Student: What is the target, and where does the binder sit?

Tutor: The target is the pyrophosphatase PpaX, or possibly one domain of it. The site spans helices and loops, mixing aromatic and aliphatic side chains with polar and charged ones. The structures and outcomes here are all model predictions, untested by experiment.

Student: This is the target sequence: MNVKAVIFDWDGTLIDSVDHIAESLQQAAIELGYPNLELEAYRDIVGLGMIEALHKLYPGVSDEEIVRIREGYAGYFFKKVTTPQNVFDGMADVVADIRTSGRGCSVATGKSRRGLAQALTTSGLGHHFDTSRCADETRSKPDPLMLEEILEFYGFQPEDAVMIGDTHYDLEMAKRIGMPAIGVEWGAHSREVLLDCQPHAVVNSVGDLRRVLGL

And this is the starting design, a 93-residue minibinder: GELTEEQKEEIDEAVDRLLAGEADSEEERELLEVMNEILEKEGARLPEYDFSHLLDFVGEDTEEGREFMKRLFREFMEEIIRERREELRRERR

Co-folded model of the target and the binder:
Amino acid sequence: MNVKAVIFDWDGTLIDSVDHIAESLQQAAIELGYPNLELEAYRDIVGLGMIEALHKLYPGVSDEEIVRIREGYAGYFFKKVTTPQNVFDGMADVVADIRTSGRGCSVATGKSRRGLAQALTTSGLGHHFDTSRCADETRSKPDPLMLEEILEFYGFQPEDAVMIGDTHYDLEMAKRIGMPAIGVEWGAHSREVLLDCQPHAVVNSVGDLRRVLGL
Amino acid sequence: GELTEEQKEEIDEAVDRLLAGEADSEEERELLEVMNEILEKEGARLPEYDFSHLLDFVGEDTEEGREFMKRLFREFMEEIIRERREELRRERR
């Protein structure tokens, strides 16, 4: 496909983090006495902001309860601090090759600005990205505002860019403004879930992603 | 626990400055330096992805938020040190 810019999600698309996030949230909820949902329910919401995710998982949850679950989640997430490298194999090269091809490269993520700033530094990928939008700066997926803000940065129309993500939230966000999207199967959502958004493509390997992007 | 009272105080002070600063600020780098100095004494390394995710928890600058963040950073550090010490014990067997 021939687009002027490529926009990535972070967790589950570039970073192999979905199971750790989902398992940590599941454990926190159980410890606090919330119903134990299947792990897939917790995987389903990876990529949303925490508040939105908790309202989806537990309708009627209060602001005070959200604070407690968030604190418990942090406790479980950080008990296993052993992962030395989390970028999916081949994705660093994809990002670099997009830049070498003369296309824009940007991030639209559920992470906070502070978290993304550090992640860009530690991944070594930060110098490839022109701009980014984070959950604490804009509206949560699937609201398309973060994509609209990135397009405004470039001066592009939706059809000039492609959104790459691992959840239907990413693909729906793009669909709402007529931006083409590519779903990746290696993250939170299955091929079947991704296809329901009628994306330009759903890929199951970095090699297939490269072919679709013309890399 | 795994941190001395002096180390906890150093972390707490660095967290207070972090909460007053902006993203990608000198205060973030100062916190990293404090953490790395402590971890280096233990032969441990900062798990960089986990640190980036931990920063996602920085929120409103309230008294409750500050206390949560101080506790979170201390617990993160203690877990890293605990895992390193356990690793060394296994290697000696």

The first round changes the binder's third helix. Is the p.Asp50Phe variant worth pursuing for binding?

Tutor: Not on this baseline, where it is predicted to bind worse. Binder Asp50 lies against target Phe78, a plausible partner for an aromatic ring, but the variant has no reliable pose to explain the result. The starting design remains the baseline.

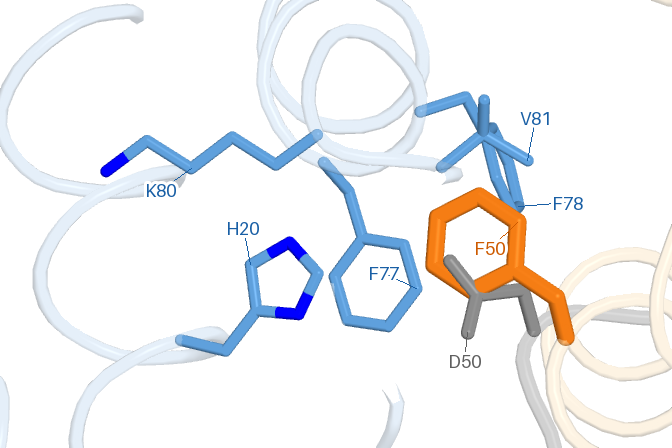
The p.Asp50Phe substitution near target Phe77, Phe78 and Val81, with the old side chain gray, the new one orange and target residues blue. Only one of the repeated predictions is pictured each time, with dashes for its possible hydrogen bonds; some don't hold up in repeat predictions, and the text doesn't count them.

Student: Does p.Glu28Gln/p.Pro47Asn, in the second helix and a loop, weaken binding?

Tutor: No, it is predicted to strengthen it, and both substitutions enter the baseline. Position 28 trades a salt bridge with target Arg114 for a hydrogen bond to Gln118, while position 47 leaves target Val81. Binder Tyr49 gains contact with target Thr122 and hydrogen-bonds to the Ser123 backbone, and binder Ser52 bonds to the target's Gly115 backbone. The third helix may sit better, though neither substitution can be credited alone.

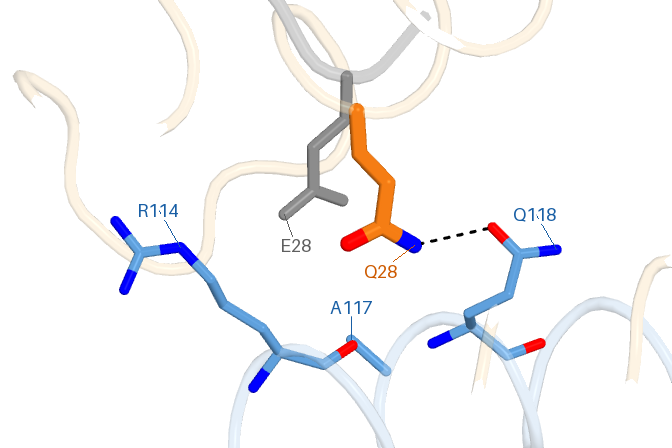
The p.Glu28Gln substitution beside target Arg114, Ala117 and Gln118.

Student: Sort p.Leu54Ala, in the third helix, into one of three bins: stronger binder, weaker binder, or no change.

Tutor: Weaker binder, by prediction, so Leu54 stays. Alanine still touches target Phe78, but offers less nonpolar surface. Contacts also shift elsewhere, with binder Gln28 losing its bond to target Gln118 and binder Tyr49 leaving target Ile15, so the cost may not be purely local.

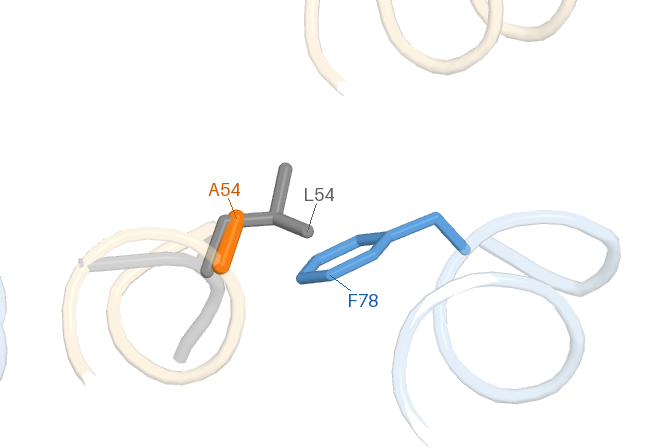
The p.Leu54Ala substitution next to target Phe78.

Student: Verdict on p.Tyr49Leu, in the same helix?

Tutor: Strongly detrimental in the model, and it is dropped. Binder Tyr49 rests against target Ile15, Gln85, Thr122 and Ser123, and hydrogen-bonds to the Ser123 backbone. The leucine variant cannot be placed with confidence. Presumably the shorter side chain, lacking both ring and hydroxyl, cannot serve this partly polar patch.

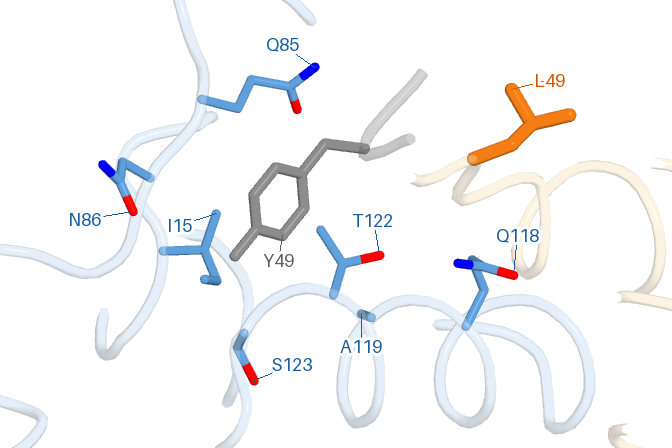
The p.Tyr49Leu variant laid onto the earlier design's pose, near target Ile15, Gln85, Thr122 and Ser123.

Student: Is p.Asp50Phe worth pursuing on the baseline that carries Gln28 and Asn47?

Tutor: Yes, here it is predicted to bind better, and it is kept. Binder Asp50 hydrogen-bonds to target Gln85, whereas phenylalanine nestles among target His20, Phe77, Phe78, Val81 and Gln85. An aromatic ring likely suits that largely nonpolar cluster. Since the same substitution loses in the first round, its benefit apparently depends on the surrounding design.

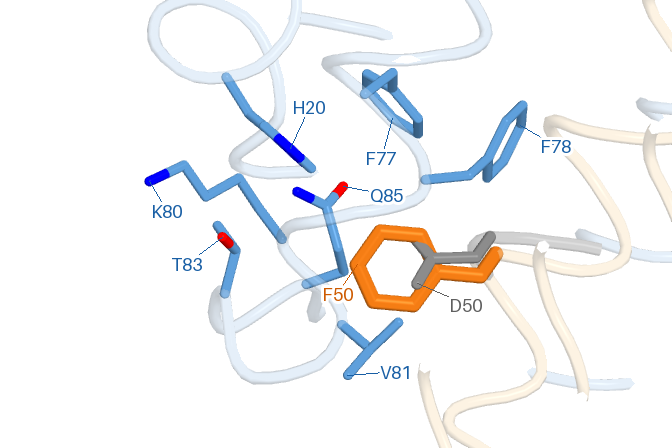
The p.Asp50Phe substitution among target His20, Phe77, Phe78, Val81 and Gln85.

Student: Does p.Asn47Pro/p.Phe50Asn weaken binding?

Tutor: Yes, the predicted drop is large, so the baseline stands. Proline regains target Val81 but forfeits the hydrogen bond that binder Asn47 now makes to the target's Gln85 backbone. Asn50 bonds to the target's Lys80 backbone and keeps Phe78 and Val81, yet loses His20, Phe77 and Gln85. Reduced aromatic packing is a plausible cause, though proline may contribute.

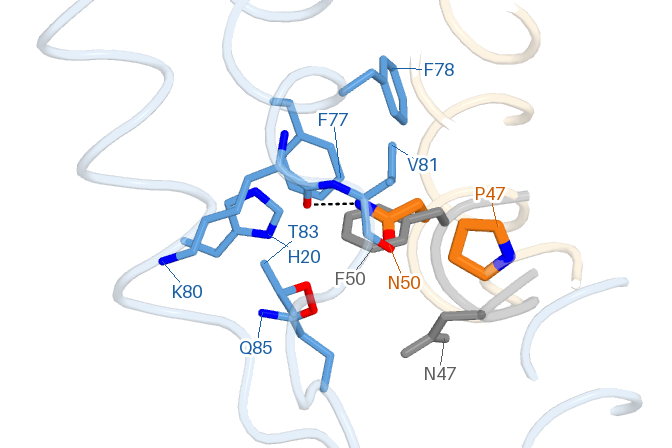
The p.Asn47Pro/p.Phe50Asn pair with target His20, Phe77, Phe78, Lys80, Val81 and Gln85.

Student: Which bin for p.Gln28Met/p.Arg71Leu, in the second and fourth helices: stronger, weaker, or no change?

Tutor: A much weaker binder, as modelled, and neither is kept. Methionine touches target Gln118 without glutamine's hydrogen bond. Binder Arg71 only grazes target Glu71, and leucine has no lasting contact. Both substitutions remove polar groups near polar partners, which may matter, but their shares cannot be separated.

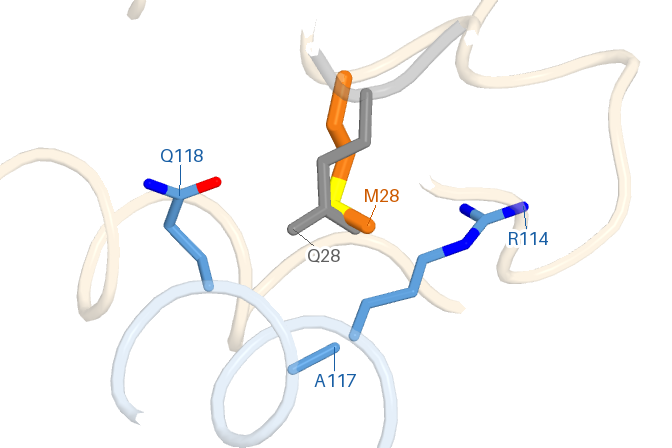
The p.Gln28Met substitution beside target Arg114, Ala117 and Gln118.

Student: Verdict on p.Asp24Asn/p.Leu55Lys, in a loop and the third helix?

Tutor: Predicted to be highly detrimental, so it is discarded. In the baseline, binder Asp24 touches target Ala117, and binder Leu55 lies along target Arg114 and Gln118. The variant yields no dependable pose. Removing a negative charge and adding a positive one near an arginine could be unfavorable, but that is conjecture.

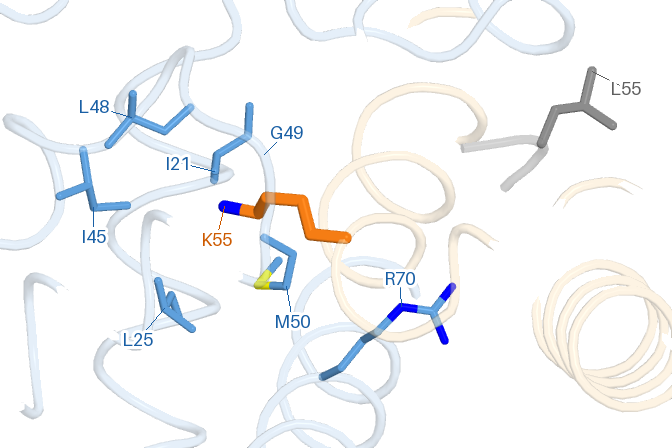
The p.Leu55Lys substitution, with the variant laid onto the earlier design's pose and target Ile21, Leu48, Met50 and Arg70 drawn.

Student: Is p.Glu83His, in the fourth helix, worth pursuing for binding?

Tutor: Yes, better binding is predicted, and His83 joins the baseline. Glutamate touches only target Val81, while histidine reaches both Val81 and Thr82. Its flat, usually uncharged ring may suit this loop better than a carboxylate does.

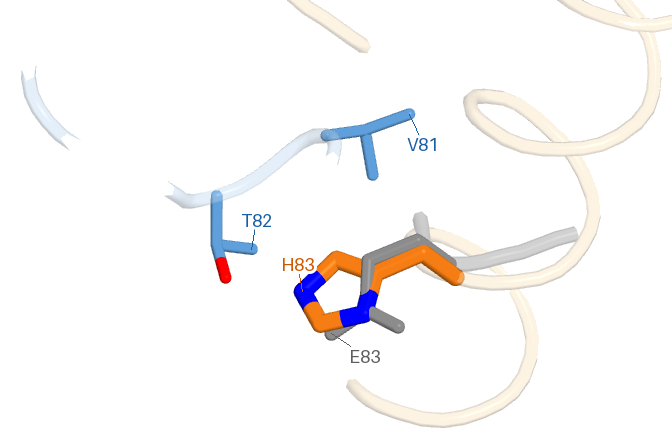
The p.Glu83His substitution beside target Val81 and Thr82.

Student: Does the loop substitution p.Asp24Ser weaken binding?

Tutor: Yes, severely in the prediction, so Asp24 stays. Serine loses contact with target Ala117. The backbones of binder Leu18 and Gly21 also lose their hydrogen bonds to target Arg114, and binder Ala23 leaves target Arg113. Aspartate may therefore help hold this whole loop against the arginines.

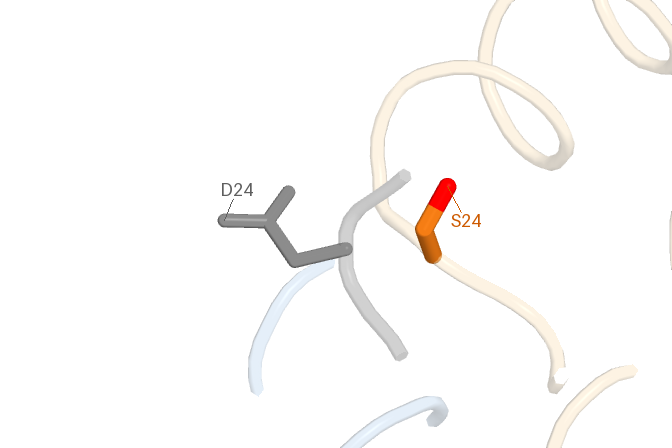
The p.Asp24Ser substitution, with the old binder laid onto the new pose and no target residue close enough to draw.

Student: Sort p.Asp24Glu/p.Phe50Lys: stronger binder, weaker binder, or no change?

Tutor: Far weaker, according to the model, and it is set aside. Glu24 preserves the charge and the contact with target Ala117. Lys50 touches target Phe78 and Gln85 and bonds to the Lys80 backbone, but gives up His20, Phe77 and Val81. Losing the ring looks the likelier cause, without clearing glutamate.

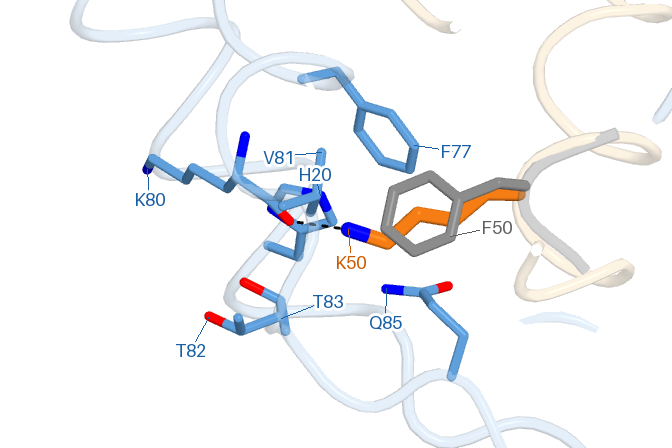
The p.Phe50Lys substitution near target His20, Phe77, Lys80, Val81 and Gln85.

Student: Verdict on p.Leu72Phe, in the fourth helix?

Tutor: Very detrimental to predicted binding, so Leu72 remains. Leucine fits against target Ala74 and Phe78, whereas phenylalanine meets Arg70 instead. Hydrogen bonds from binder Gln28, Asn47 and Tyr49 to target Gln118, Gln85 and Ser123, respectively, also disappear. The ring may be too bulky here, displacing the binder.

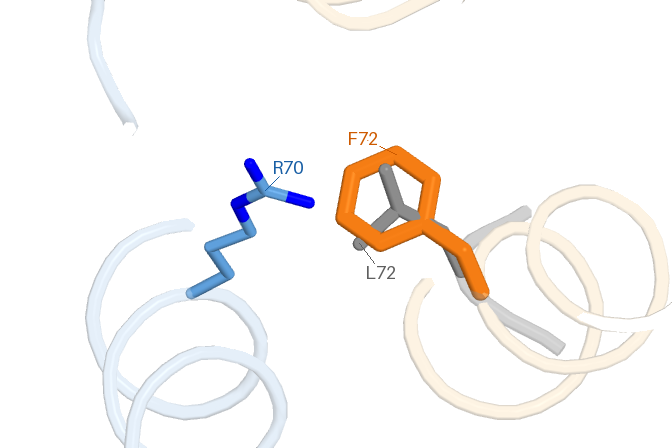
The p.Leu72Phe substitution near target Arg70, with the old binder laid onto the new pose.

Student: Is p.Phe50Lys/p.Asp56Glu, both in the third helix, worth pursuing?

Tutor: No, it is expected to bind far worse, and the baseline holds. Glu56 retains aspartate's salt bridge to target Lys111 and hydrogen bonds to Ser112. Lys50 touches target Phe77 and Phe78 and bonds to the Lys80 backbone, but loses His20 and Val81. Both Lys50 variants fare badly, casting suspicion on lysine, although it is never tried alone.

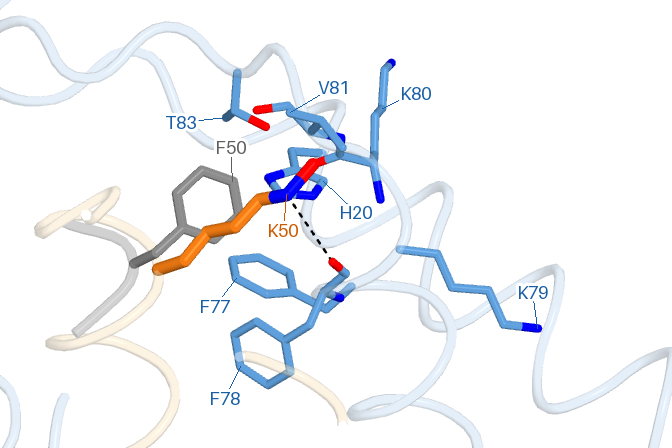
The p.Phe50Lys substitution with target His20, Phe77, Phe78, Lys80 and Val81.

Student: Does p.Ala23Asp/p.Asn47Tyr, in two loops, weaken binding?

Tutor: Yes, the computed loss is large, and neither is retained. Asp23 loses alanine's contacts with target Arg113 and Arg114, and Tyr47 exchanges the bond to the target's Gln85 backbone for contact with Thr82. Binder Asp24 gains a salt bridge to target Arg114, but the backbone bonds from binder Leu18 and Gly21 vanish. Charge pairing seems not to replace a well-seated loop, though either substitution could be responsible.

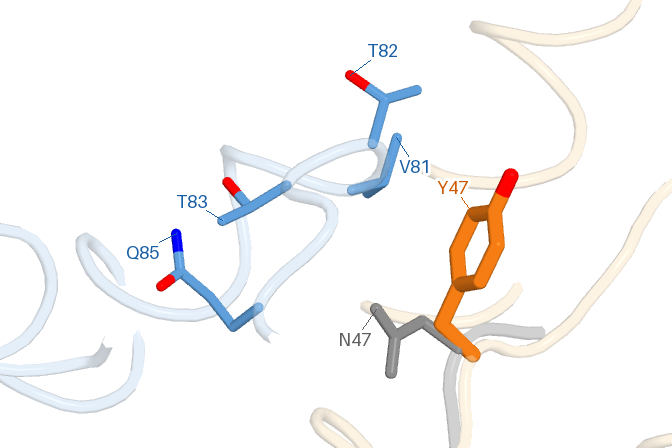
The p.Asn47Tyr substitution near target Val81, Thr82, Thr83 and Gln85.

Student: Which bin for p.Phe57Leu, in the third helix: stronger, weaker, or no change?

Tutor: Weaker, by prediction, so Phe57 stays. Leucine still touches target Arg70, Tyr73, Ala74 and Phe78, but this position's backbone hydrogen bond to Arg70 is gone, and binder Tyr49 loses its bond to target Ser123. The broader ring probably seats the helix better.

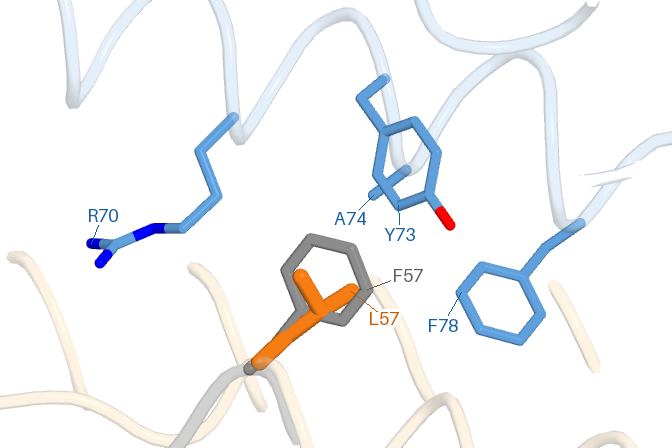
The p.Phe57Leu substitution among target Arg70, Tyr73, Ala74 and Phe78.

Student: Verdict on p.Leu54Ala/p.Glu67Arg, in the third and fourth helices?

Tutor: Beneficial in the model, and both are kept. Ala54 still touches target Phe78, while position 67 has no stable target contact before or after. Binder Arg71 gains a salt bridge to target Glu71 and binder Glu48 a hydrogen bond to target Thr122, although binder Leu72 leaves target Ala74. Arg67 might help by making the charge near target Glu71 more positive. Ala54 loses alone on an earlier baseline, but with the background changed too, neither substitution earns sole credit.

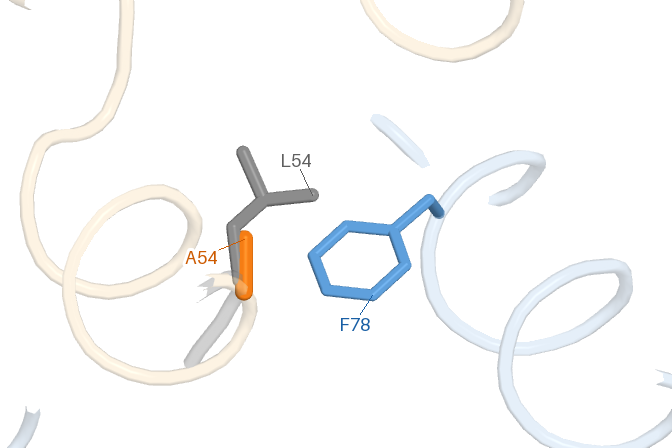
The p.Leu54Ala substitution next to target Phe78.

Student: Which design is best overall?

Tutor: That one, carrying p.Glu28Gln/p.Pro47Asn/p.Asp50Phe/p.Leu54Ala/p.Glu67Arg/p.Glu83His. It is predicted to bind far better than the start, with a confidently modelled interface. Its sequence is: GELTEEQKEEIDEAVDRLLAGEADSEEQRELLEVMNEILEKEGARLNEYFFSHALDFVGEDTEEGRRFMKRLFREFMEEIIRHRREELRRERR

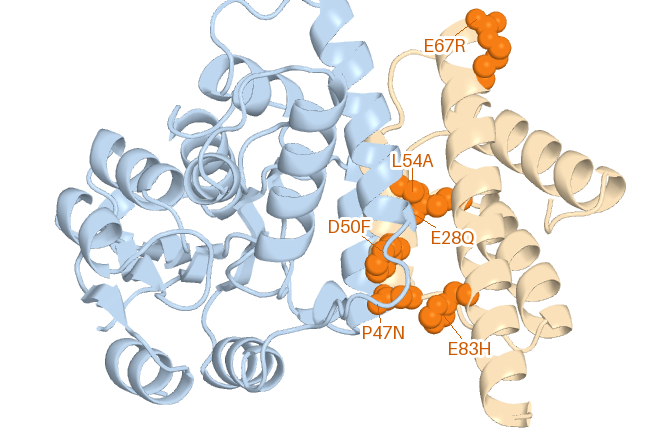
The whole final complex, with the target pale blue, the binder pale orange and side chains that differ from the start as orange spheres.

Student: So what does this target want from a binder?

Tutor: The predictions favor an aromatic third helix: Tyr49 against target Ile15, Thr122 and Ser123, Phe57 beside target Tyr73 and Phe78, and, with Gln28 and Asn47 present, Phe50 among target His20, Phe77, Phe78 and Val81. In the fourth helix they favor leucine at 72 against target Phe78 and histidine at 83 by target Val81 and Thr82.

Around that core, the favored designs keep an acidic residue at 56 for target Lys111 and Ser112, Arg71 for target Glu71, and the Ala23 and Asp24 loop, with nearby backbone bonds to target Arg114. The models argue against leucine at 49 or 57, phenylalanine at 72 and serine at 24, and, less directly, lysine or asparagine at 50. Positions 50 and 54 need judging in context, since the same substitution can fare differently as the rest of the binder changes.